# Designing a Binder for a Tryptophan-Centred Site

The most distinctive residue of this site is a tryptophan, exposed on a target helix beside a proline and a leucine. A large, flat, mostly greasy side chain like this offers a binder plenty of surface to cover. Around it lie a histidine, charged residues, and strand edges with backbone groups open to hydrogen bonding. The target is sucrose-6-phosphate hydrolase from Bacillota, an enzyme that cleaves sucrose 6-phosphate. Structures and outcomes alike are computed with a prediction model; nothing here is measured.

Target sequence: MRQWTRQERYRILHDPQELWDMHEKISKSNYRQSFHIQPITGLLNDPNGFVWHDNKWHLFYQWCPWGAVHGLKYWYHIVSKDLVTWKNLGVCIMPDREYDNKGAYSGSAMPIGDSLYLYYTGNHRDEDWTRRSYTCLAKLKDDGWVEKYPLPLFGPNPKYSEHQRDPKIFM

The binder is a 65-residue miniprotein that meets the target through its first two helices.

Starting design: MTDKEAAKIVLKMLKDFADEKKGILSAKEILRKQFRAMDLVLDMFDNGVSPESILDFVENYKKRN

Predicted structure:
């Protein structure tokens, strides 16, 4: 298996064929985890939120579709009524804005009224690969995707905030 | 039909969907809808849903989107 370049690791999937190819590779090894949370491809990373809302438990994870390689991160969404059986609702945050162009990182979830809001760290890289991070807000929609606020709540965050502290809440 | 044969048809249907939506939806919206469809299809394969039911799902997905 050849080493992945940085460009390959940090690209958005544009071709559903790649999803099928990666899924087929993983499916040959999936029998051992029939009772665990299984992504369609890649690797689920650190949980970003765990809340009761709308008569179910919501759990959000950082997800890298490329598997064991470090790369572009999304947020994946799963739900459960009993904390035992989980249903995949799929990707809910895609890193498709300038302020999160190289990943959707750590955050949390907060129910407000009938809506579920997601706070997350937007990972941005300049053309020279200089990192900037932002505190971002998004509202979960009925189609399973988020509606992102047009601009970050805060940022670029200072260097010491890169120690992966949760975003501050001002509400 | 096999899962692999069904996946080939699904991939064609999603390509046709993207072509149909050019100039109607933004490139980002098209990507999100293809990604969502494939995400759901792969989950259906994992849960043993028949290839025929998966194809029906994708056909209805195209109509709704």
């Amino acid at each position: 298996m050849r080493q992945w370049t940085r460009q390959e690791r940090y690209r958005i999937l544009h071709d559903p064929q790649e999803l099928w190819d990666m899924h087929e590779k993983i499916s040959k090894s999936n029998y051992r985890q029939s009772f665990h949370i299984q992504p369609i491809t890649g690797l689920l990373n650190d949980p970003n939120g765990f809340v009761w809302h709308d008569n179910k438990w919501h759990l959000f994870y950082q997800w890298c579709p490329w598997g064991a390689v470090h790369g572009l991160k999304y947020w994946y969404h799963i739900v459960s009524k009993d904390l035992v059986t989980w249903k995949n609702l799929g990707v809910c945050i895609m890193p498709d804005r300038e302020y999160d162009n190289k990943g959707a990182y750590s955050g949390s979830a907060m129910p407000i009224g009938d809506s579920l809001y997601l706070y997350y760290t937007g990972n941005h890289r300049d053309e020279d690969w200089t990192r900037r991070s932002y505190t971002c807000l998004a509202k979960l929609k009925d189609d399973g995707w988020v509606e992102k606020y047009p601009l970050p709540l805060f940022g670029p965050n200072p260097k010491y905030s890169e120690h992966q502290r949760d975003p501050k809440i001002f509400m | 039909m096999t899962d692999k044969e069904a996946a080939k048809i699904v991939l064609k249907m999603l390509k046709d969907f993207a072509d149909e939506k050019k100039g109607i939806l933004s490139a980002k919206e098209i990507l999100r809808k293809q990604f969502r469809a494939m995400d759901l299809v792969l989950d259906m394969f994992d849960n043993g849903v028949s290839p025929e039911s998966i194809l029906d799902f994708v056909e209805n997905y195209k109509k709704r989107n």

In the starting model, the binder's Ala7, Leu11 and Leu14 on helix 1 and Met38, Leu42 and Phe45 on helix 2 cover the target's Pro16, Leu19 and Trp20. Further along helix 2, Phe35 fills a greasy pocket, while Arg36, Asp39 and Asp43 hydrogen-bond to the strands. This design is the first parent. Each round changes the current parent, which is replaced only when a variant ranks better.

## Round 1: methionine in place of Lys4, isoleucine in place of Leu42

These two changes, one on each helix, are predicted to be harmless together, and the parent stays. Lys4 only grazes the target's Trp20 and Glu24; methionine rests against Glu24. On helix 2, isoleucine keeps all of Leu42's contacts, with the target's Leu19, Trp20, His23 and Ile40. The likely reason for the level result is that isoleucine matches leucine in size and greasiness.

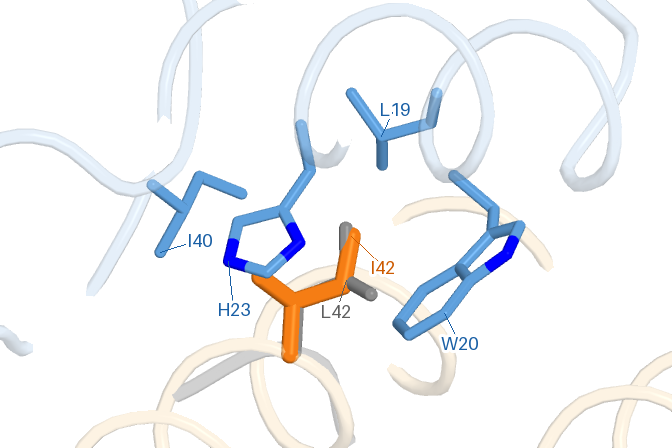
Isoleucine in place of the binder's Leu42, old side chain gray and new one orange, with the target's Leu19, Trp20, His23 and Ile40 in blue. Here and below, any dashes link polar atoms that lie close in one sampled model; the discussion ignores those that don't recur across predictions.

## Round 2: glutamate in place of Lys4

This single change reverses the charge at the start of helix 1. It is tolerated in silico, ranking level with the parent, which is kept. Lys4 makes only slight contact with the target's Trp20 and Glu24, and glutamate only slight contact with Trp20. A side chain that contributes so little can probably change its charge at little cost.

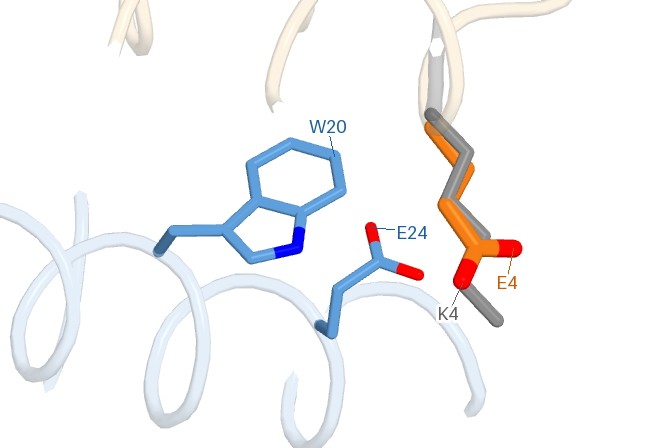
Glutamate in place of the binder's Lys4, near the target's Trp20 and Glu24.

## Round 3: alanine in place of Leu11, isoleucine in place of Leu31, tyrosine in place of Arg36

The trio underperforms the parent in silico and is dropped. In the parent, Leu11 covers the target's Pro16, Gln17 and Trp20, Leu31 sits against His14 and Met94, and Arg36 hydrogen-bonds to the backbone of Leu89, Val91 and Gly144 while lying on Trp145. The model does not place the variant reliably, so its new contacts can't be read. Tyrosine cannot replace arginine's charge or its several hydrogen bonds, which may contribute, but the three changes are not separated.

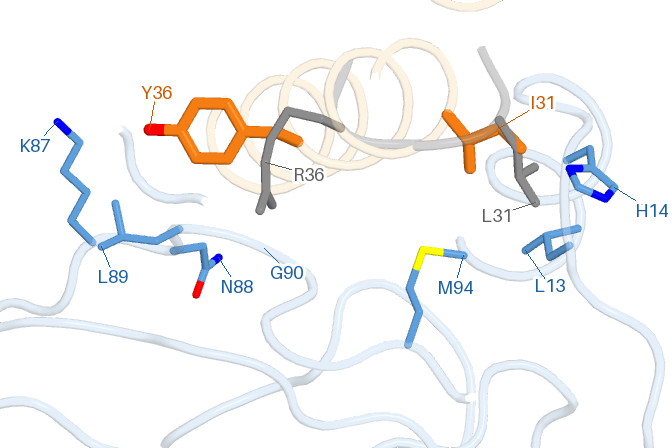
Tyrosine in place of the binder's Arg36 and isoleucine in place of Leu31, with the target's Leu13, His14, Leu89 and Met94 among the residues drawn.

## Round 4: serine in place of Asp3, isoleucine in place of Leu11, proline in place of Met38

Together these changes rank worse than the parent, which stands. Asp3 hardly meets the target, whereas Leu11 and Met38 both lie on its tryptophan helix, Met38 touching Pro16, Leu19 and Trp20. The variant has no dependable placement. Proline in the middle of a helix usually disrupts it, so the change at Met38 is a plausible culprit, though the round cannot prove it.

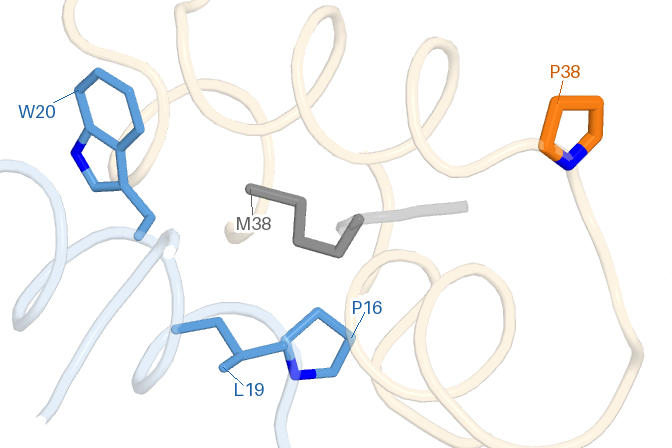
Proline in place of the binder's Met38, laid onto the parent's pose, with the target's Pro16, Leu19 and Trp20.

## Round 5: aspartate in place of Arg32, glutamine in place of Asp46

This pair is predicted to be harmless, and the parent is retained. Arg32 lies against the target's Met94 and Trp145; aspartate keeps only Trp145 and brings a negative charge near the target's Asp96. Asp46 hydrogen-bonds to His23, while glutamine turns to the backbone of the target's Gln38. Elsewhere, Lys4 gains Trp20 and Asp43 gains Asn88, but Leu31 loses Met94 and Phe35 loses Tyr74. Gains and losses may roughly cancel.

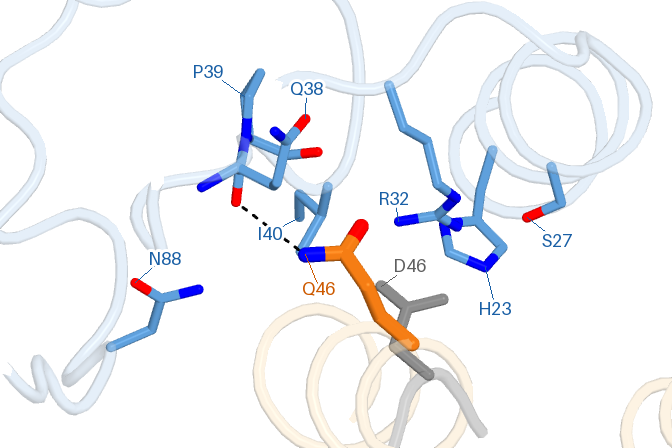
Glutamine in place of the binder's Asp46, with the target's His23, Gln38 and Asn88 among the residues drawn.

## Round 6: tyrosine in place of Leu14

A single change on helix 1 puts an aromatic ring where leucine was. Predicted affinity is lower, and the parent remains. Leu14 has one notable contact, with the target's Pro16. The tyrosine variant is not placed with confidence, so there is no new contact to describe. The larger, more polar side chain probably fits poorly in a spot sized for leucine.

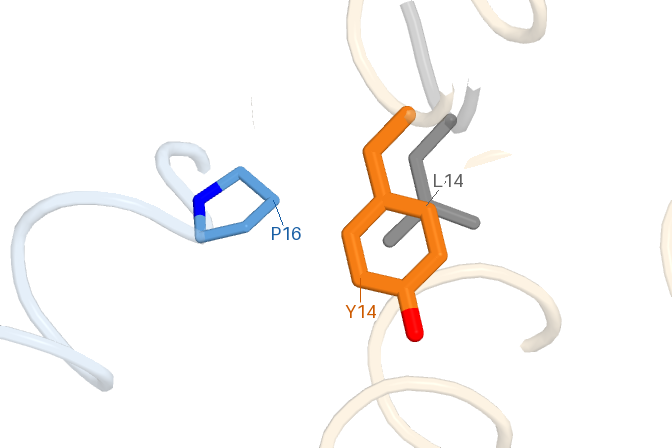
Tyrosine in place of the binder's Leu14, beside the target's Pro16.

## Round 7: histidine in place of Gln34, lysine in place of Phe35, glutamate in place of Asp39

This helix 2 trio is predicted to be damaging, so the parent is unchanged. Gln34 touches the target's Pro16. Phe35 is buried among Leu13, Leu19, Trp63, Tyr74, Val91 and Met94, and Asp39 hydrogen-bonds to Tyr76 and to the backbone of Val91. No reliable pose emerges for the variant. Placing lysine's charge in a greasy pocket is probably costly, but the blame cannot be divided among the three.

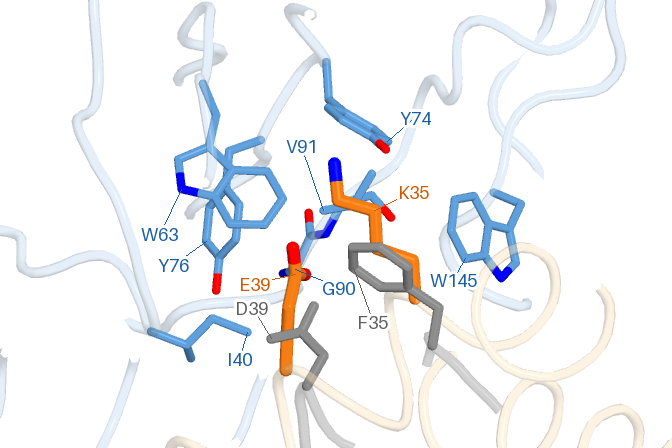
Lysine in place of the binder's Phe35 and glutamate in place of Asp39, laid onto the parent's pose, with the target's Trp63, Tyr74, Tyr76 and Val91 among the residues drawn.

## Round 8: glutamine in place of Asp39, asparagine in place of Leu42

The pair ranks worse than the parent, which carries on. Asp39 is the residue that hydrogen-bonds to the target's Tyr76 and the backbone of Val91; Leu42 covers Leu19, Trp20, His23 and Ile40. The model is unsure where this variant sits. Asparagine is polar where leucine is greasy, a likely handicap against Leu19 and Trp20, although the loss of Asp39's charge could matter as well.

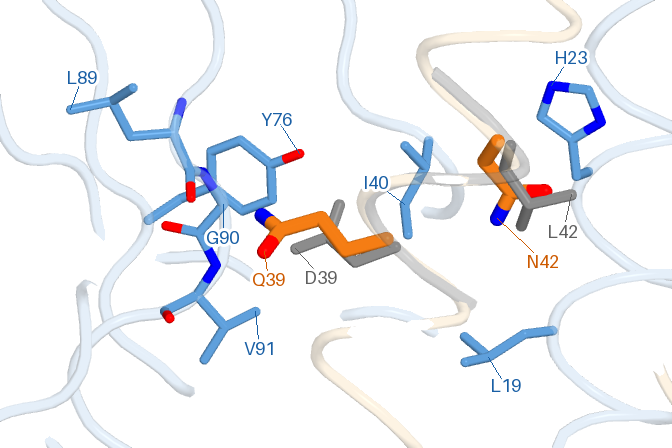
Asparagine in place of the binder's Leu42 and glutamine in place of Asp39, laid onto the parent's pose, with the target's Leu19, His23, Tyr76 and Val91 among the residues drawn.

## Round 9: histidine in place of Phe35, tryptophan in place of Leu42

Here both changes bring in ring-bearing side chains, and the result underperforms in silico; the parent holds. Phe35 and Leu42 are the two most richly packed greasy residues of helix 2. With the variant's pose uncertain, its contacts stay unknown. Histidine is more polar than phenylalanine and tryptophan is much bulkier than leucine, so either could upset the fit.

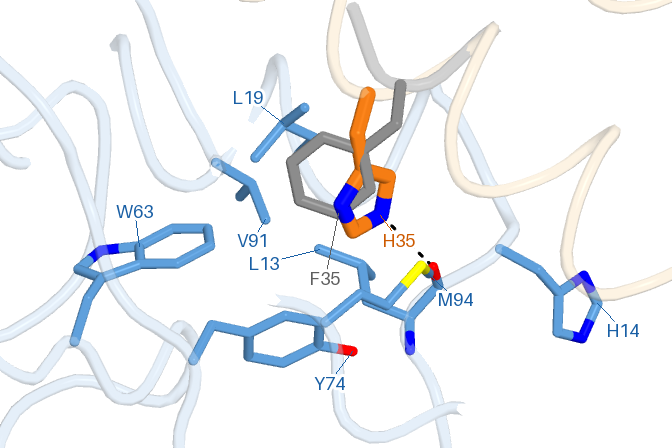
Histidine in place of the binder's Phe35, with the target's Leu13, Leu19, Trp63, Tyr74, Val91 and Met94 among the residues drawn.

## Round 10: methionine in place of Leu11

Tested alone, this change on helix 1 is tolerated, ranking about level with the parent, which stays in place. Methionine keeps all three of leucine's contacts: the target's Pro16, Gln17 and Trp20. The one loss is nearby, where the binder's Gln34 no longer reaches Pro16. One greasy, flexible side chain of similar size seems able to stand in for the other.

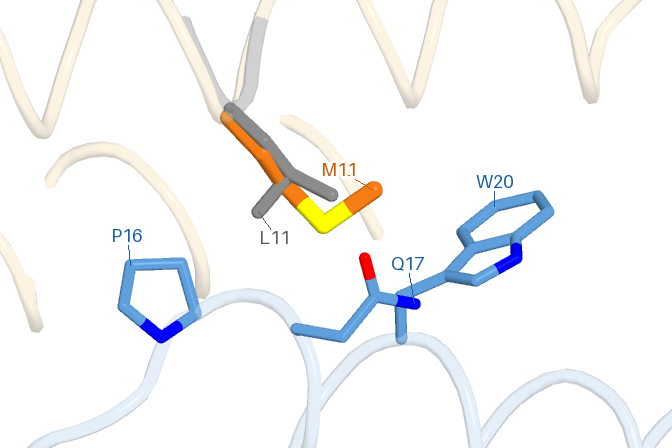
Methionine in place of the binder's Leu11, with the target's Pro16, Gln17 and Trp20.

## Round 11: arginine in place of Leu31, lysine in place of Arg36, phenylalanine in place of Leu42

Predicted affinity falls with this trio, and the parent is kept. Leu31 sits on the target's His14 and Met94, Arg36 holds three backbone groups, and Leu42 covers the tryptophan helix. The variant cannot be placed with assurance. Lysine keeps arginine's charge but has fewer hydrogen-bonding groups, one possible weakness; the charge at position 31 and the bulk at position 42 are others.

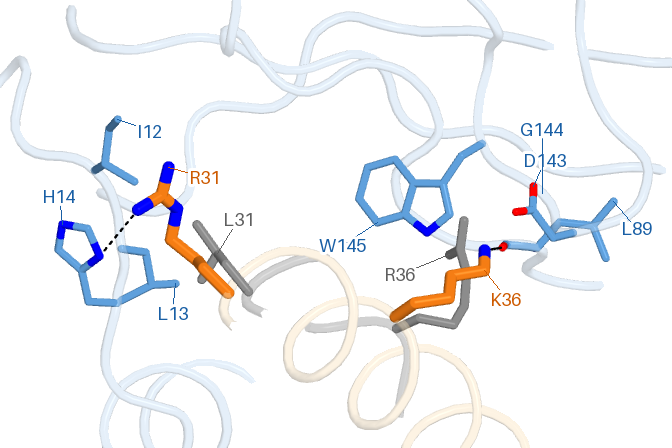
Lysine in place of the binder's Arg36 and arginine in place of Leu31, with the target's His14, Leu89, Gly144 and Trp145 among the residues drawn.

## Round 12: methionine in place of Leu14, proline in place of Asp43

These changes are predicted to be harmless as a pair, leaving the parent as it was. Methionine still touches the target's Pro16. Proline gives up Asp43's hydrogen bond to Asn88 and lies on Ile40 instead. Elsewhere, Asp46 gains a hydrogen bond to Ser27, while Leu31, Phe35 and Met38 each lose a contact and Lys4 comes near the target's like-charged Lys28. The contacts don't make clear why a proline here costs so little.

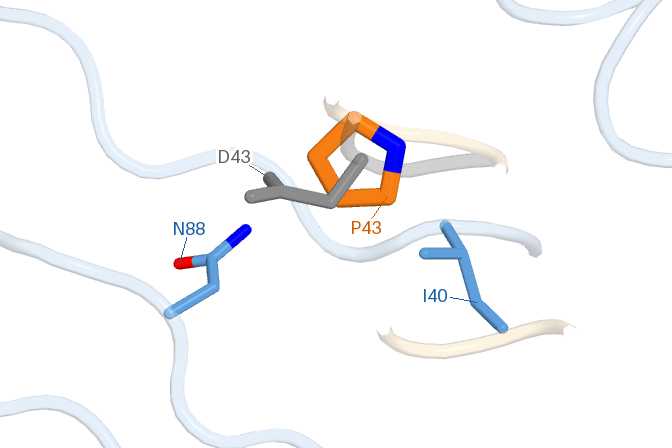
Proline in place of the binder's Asp43, with the target's Ile40 and Asn88.

## Round 13: arginine in place of Met38

This one change puts a positive charge at the centre of helix 2's contact face. It ranks worse, and the parent continues. Met38 covers the target's Pro16, Leu19 and Trp20; arginine gets no confident placement there. A charged side chain probably pays a price for being buried against such greasy neighbours, and here no other change shares the blame.

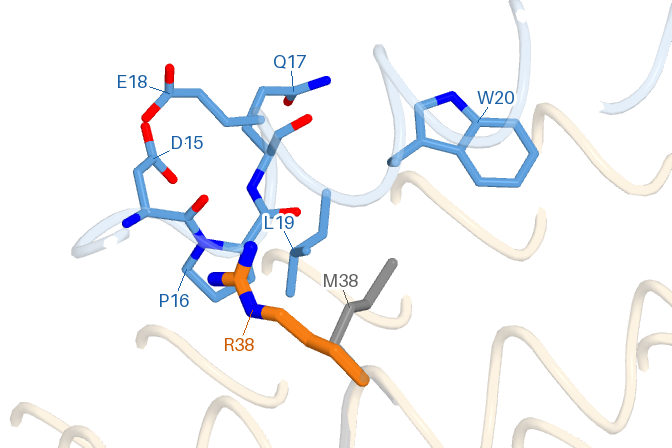
Arginine in place of the binder's Met38, laid onto the parent's pose, with the target's Pro16, Leu19 and Trp20 among the residues drawn.

## Round 14: asparagine in place of Asp3, isoleucine in place of Leu31, isoleucine in place of Met38

The three together are tolerated, with no real shift in rank, so the parent is not replaced. Asparagine, like Asp3, only brushes the target's Trp20. At position 31, isoleucine keeps His14 but loses Met94; at position 38, it keeps Pro16 and Leu19 but loses Trp20. Staying greasy at both buried positions probably limits the damage.

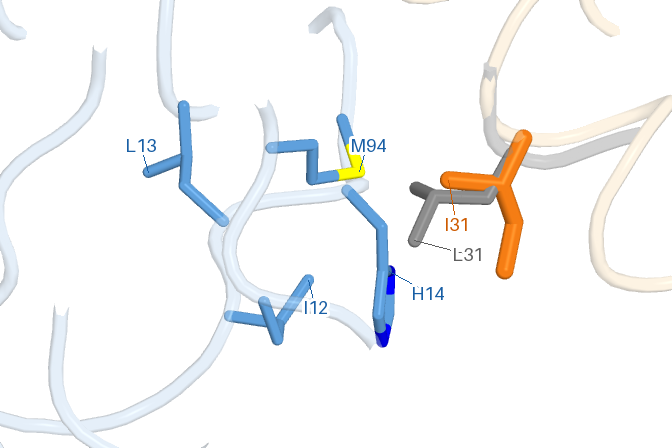
Isoleucine in place of the binder's Leu31, with the target's Ile12, Leu13, His14 and Met94.

## Round 15: serine in place of Lys28, methionine in place of Phe45

This pair ranks far better than the parent and becomes the new parent. Lys28 lies against the target's Asp96; serine stays there and adds a hydrogen bond. Methionine makes only slight contact with Trp20, which Phe45 had covered, though Lys4 now packs there. Phe35 shifts too, gaining His14 and Asp15 while losing Trp63, Tyr74 and Val91. Serine's small polar group suits an aspartate, but the contacts don't account for so large a gain, nor show which change drives it.

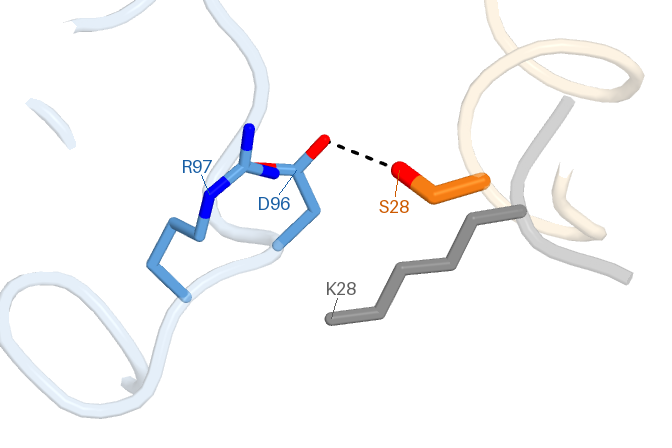
Serine in place of the binder's Lys28, with the target's Asp96 and Arg97.

## Round 16: glutamine in place of Arg32

Made alone on the new parent, this change outperforms it in silico and is carried forward. Arg32 forms a salt bridge with the target's Asp96 but also sits near the like-charged Arg97 and Lys148. Glutamine gives up the salt bridge, keeps the packing on Met94 and Trp145, and hydrogen-bonds to the backbone of Cys92. Relief from the neighbouring positive charges may outweigh the lost salt bridge.

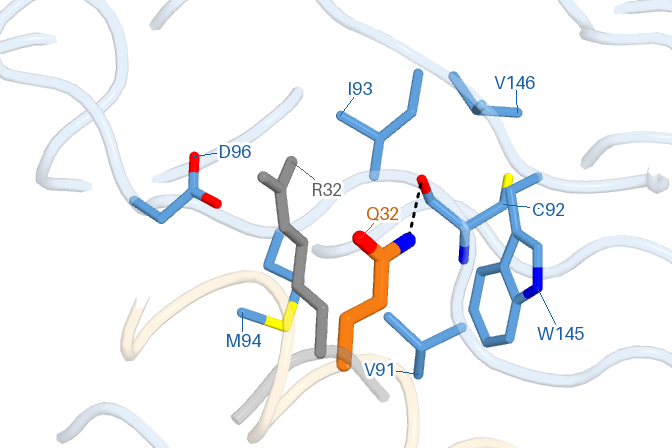
Glutamine in place of the binder's Arg32, with the target's Cys92, Met94, Asp96 and Trp145 among the residues drawn.

## Round 17: alanine in place of Leu42, threonine in place of Asp46

The pair is predicted to be harmful, and the Gln32 parent stays. Alanine still touches the target's Trp20 and His23 but loses Leu19 and Phe35. Asp46 had hydrogen bonds to His23 and His36 and a salt bridge with the target's Arg32; threonine holds no steady contact. Lys4 and Leu14 also lose their contacts, despite small gains around Val91 and Trp20. Lost greasy surface and lost charge pairing are both plausible causes.

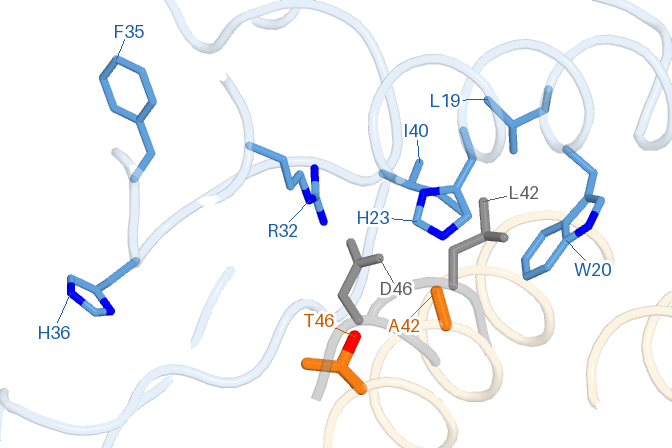
Alanine in place of the binder's Leu42 and threonine in place of Asp46, with the target's Leu19, Trp20, His23 and Arg32 among the residues drawn.

## Round 18: glutamine in place of Ala7, serine in place of Leu11, phenylalanine in place of Leu42

All three changes face the target's tryptophan helix, and together they rank far worse; the parent is untouched. Ala7 sits on Trp20, Leu11 on Pro16 and Gln17, and Leu42 on Leu19, Trp20, His23 and Phe35. The variant's pose can't be trusted. Small, polar serine cannot cover what leucine covers, a probable part of the large drop, but the shares of the other two are unknown.

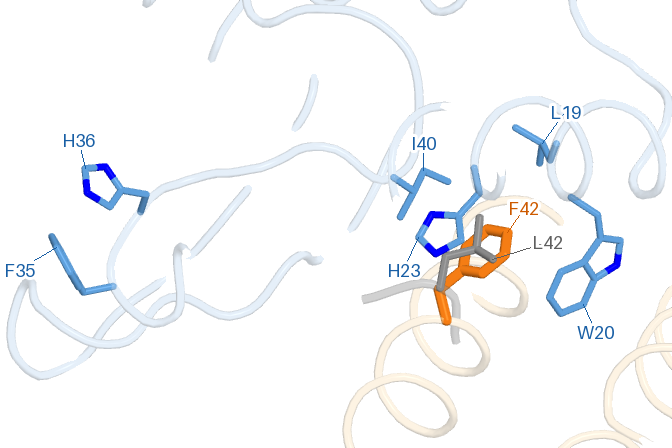
Phenylalanine in place of the binder's Leu42, with the target's Leu19, Trp20, His23 and Phe35 among the residues drawn.

## Round 19: arginine in place of Lys4, leucine in place of Phe35, glutamine in place of Leu40

This trio is predicted to be advantageous and becomes the parent. Arginine keeps lysine's packing on the target's Trp20 and its salt bridge with Glu24, though it nears the like-charged Lys28. Leucine holds Leu13 and Leu19 but drops Asp15, Pro16 and Met94. Leu40 barely meets the target, while glutamine hydrogen-bonds to the backbone of Leu89. That new bond at a strand edge is a reasonable source of the gain, but the round does not isolate it.

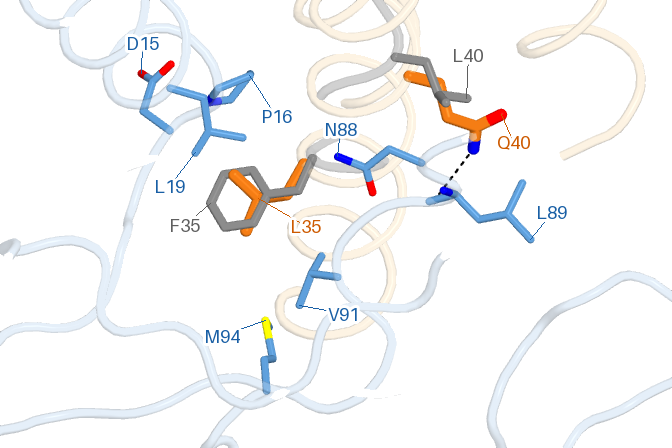
Leucine in place of the binder's Phe35 and glutamine in place of Leu40, with the target's Leu19, Leu89, Val91 and Met94 among the residues drawn.

## The best design

The parent left by the last round is the overall best, and it ranks far better than the starting design. It carries Arg4, Ser28, Gln32, Leu35, Gln40 and Met45, and its interface is modelled with confidence.

Final design: MTDREAAKIVLKMLKDFADEKKGILSASEILQKQLRAMDQVLDMMDNGVSPESILDFVENYKKRN

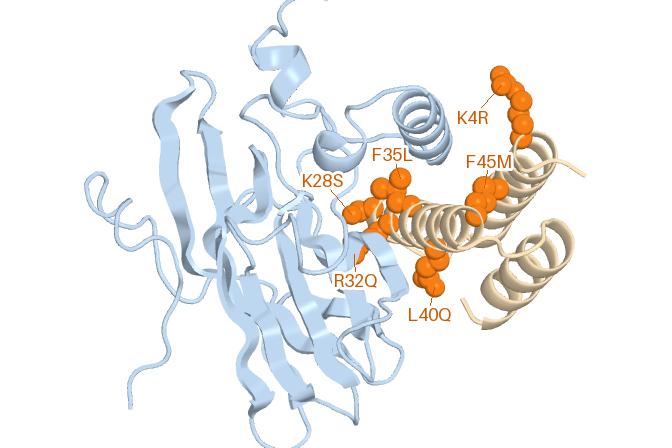
The whole final complex, target pale blue and binder pale orange, with the side chains that differ from the start as orange spheres.

## What this target wants from a binder

The predictions favor a greasy stripe against the target's Pro16, Leu19 and Trp20, built from binder positions 11, 14, 38 and 42. The clearest evidence comes from single changes: methionine serves at position 11, while tyrosine at 14 and arginine at 38 are harmful. At position 42, leucine or isoleucine looks safest; smaller, polar and aromatic replacements all appear in losing combinations, never alone. Position 31 seems to accept leucine or isoleucine, and position 35 does best with a greasy side chain, leucine being part of a winning trio.

Beside the strands, the predictions favor side chains that hydrogen-bond to the target's backbone. Glutamine at position 32 is the best-supported case, and glutamine at 40 is promising but untested alone. Arg36 and Asp39 are best kept, since every combination that replaces either one ranks worse, though neither is isolated. Near the target's Asp96, serine at position 28 belongs to the most helpful pair, its own share unknown.

The rim is more forgiving. Position 4 accepts several side chains, and position 43 tolerates proline in a pair. Asp46 pairs well with the target's His23 and Arg32, yet glutamine there is also tolerated in a pair.

What to avoid, on these predictions, is charge or excess bulk within the greasy stripe, proline in the middle of helix 2, and extra positive charge near the target's Arg97 and Lys148. The proline warning rests on a combined change, so it deserves a test of its own.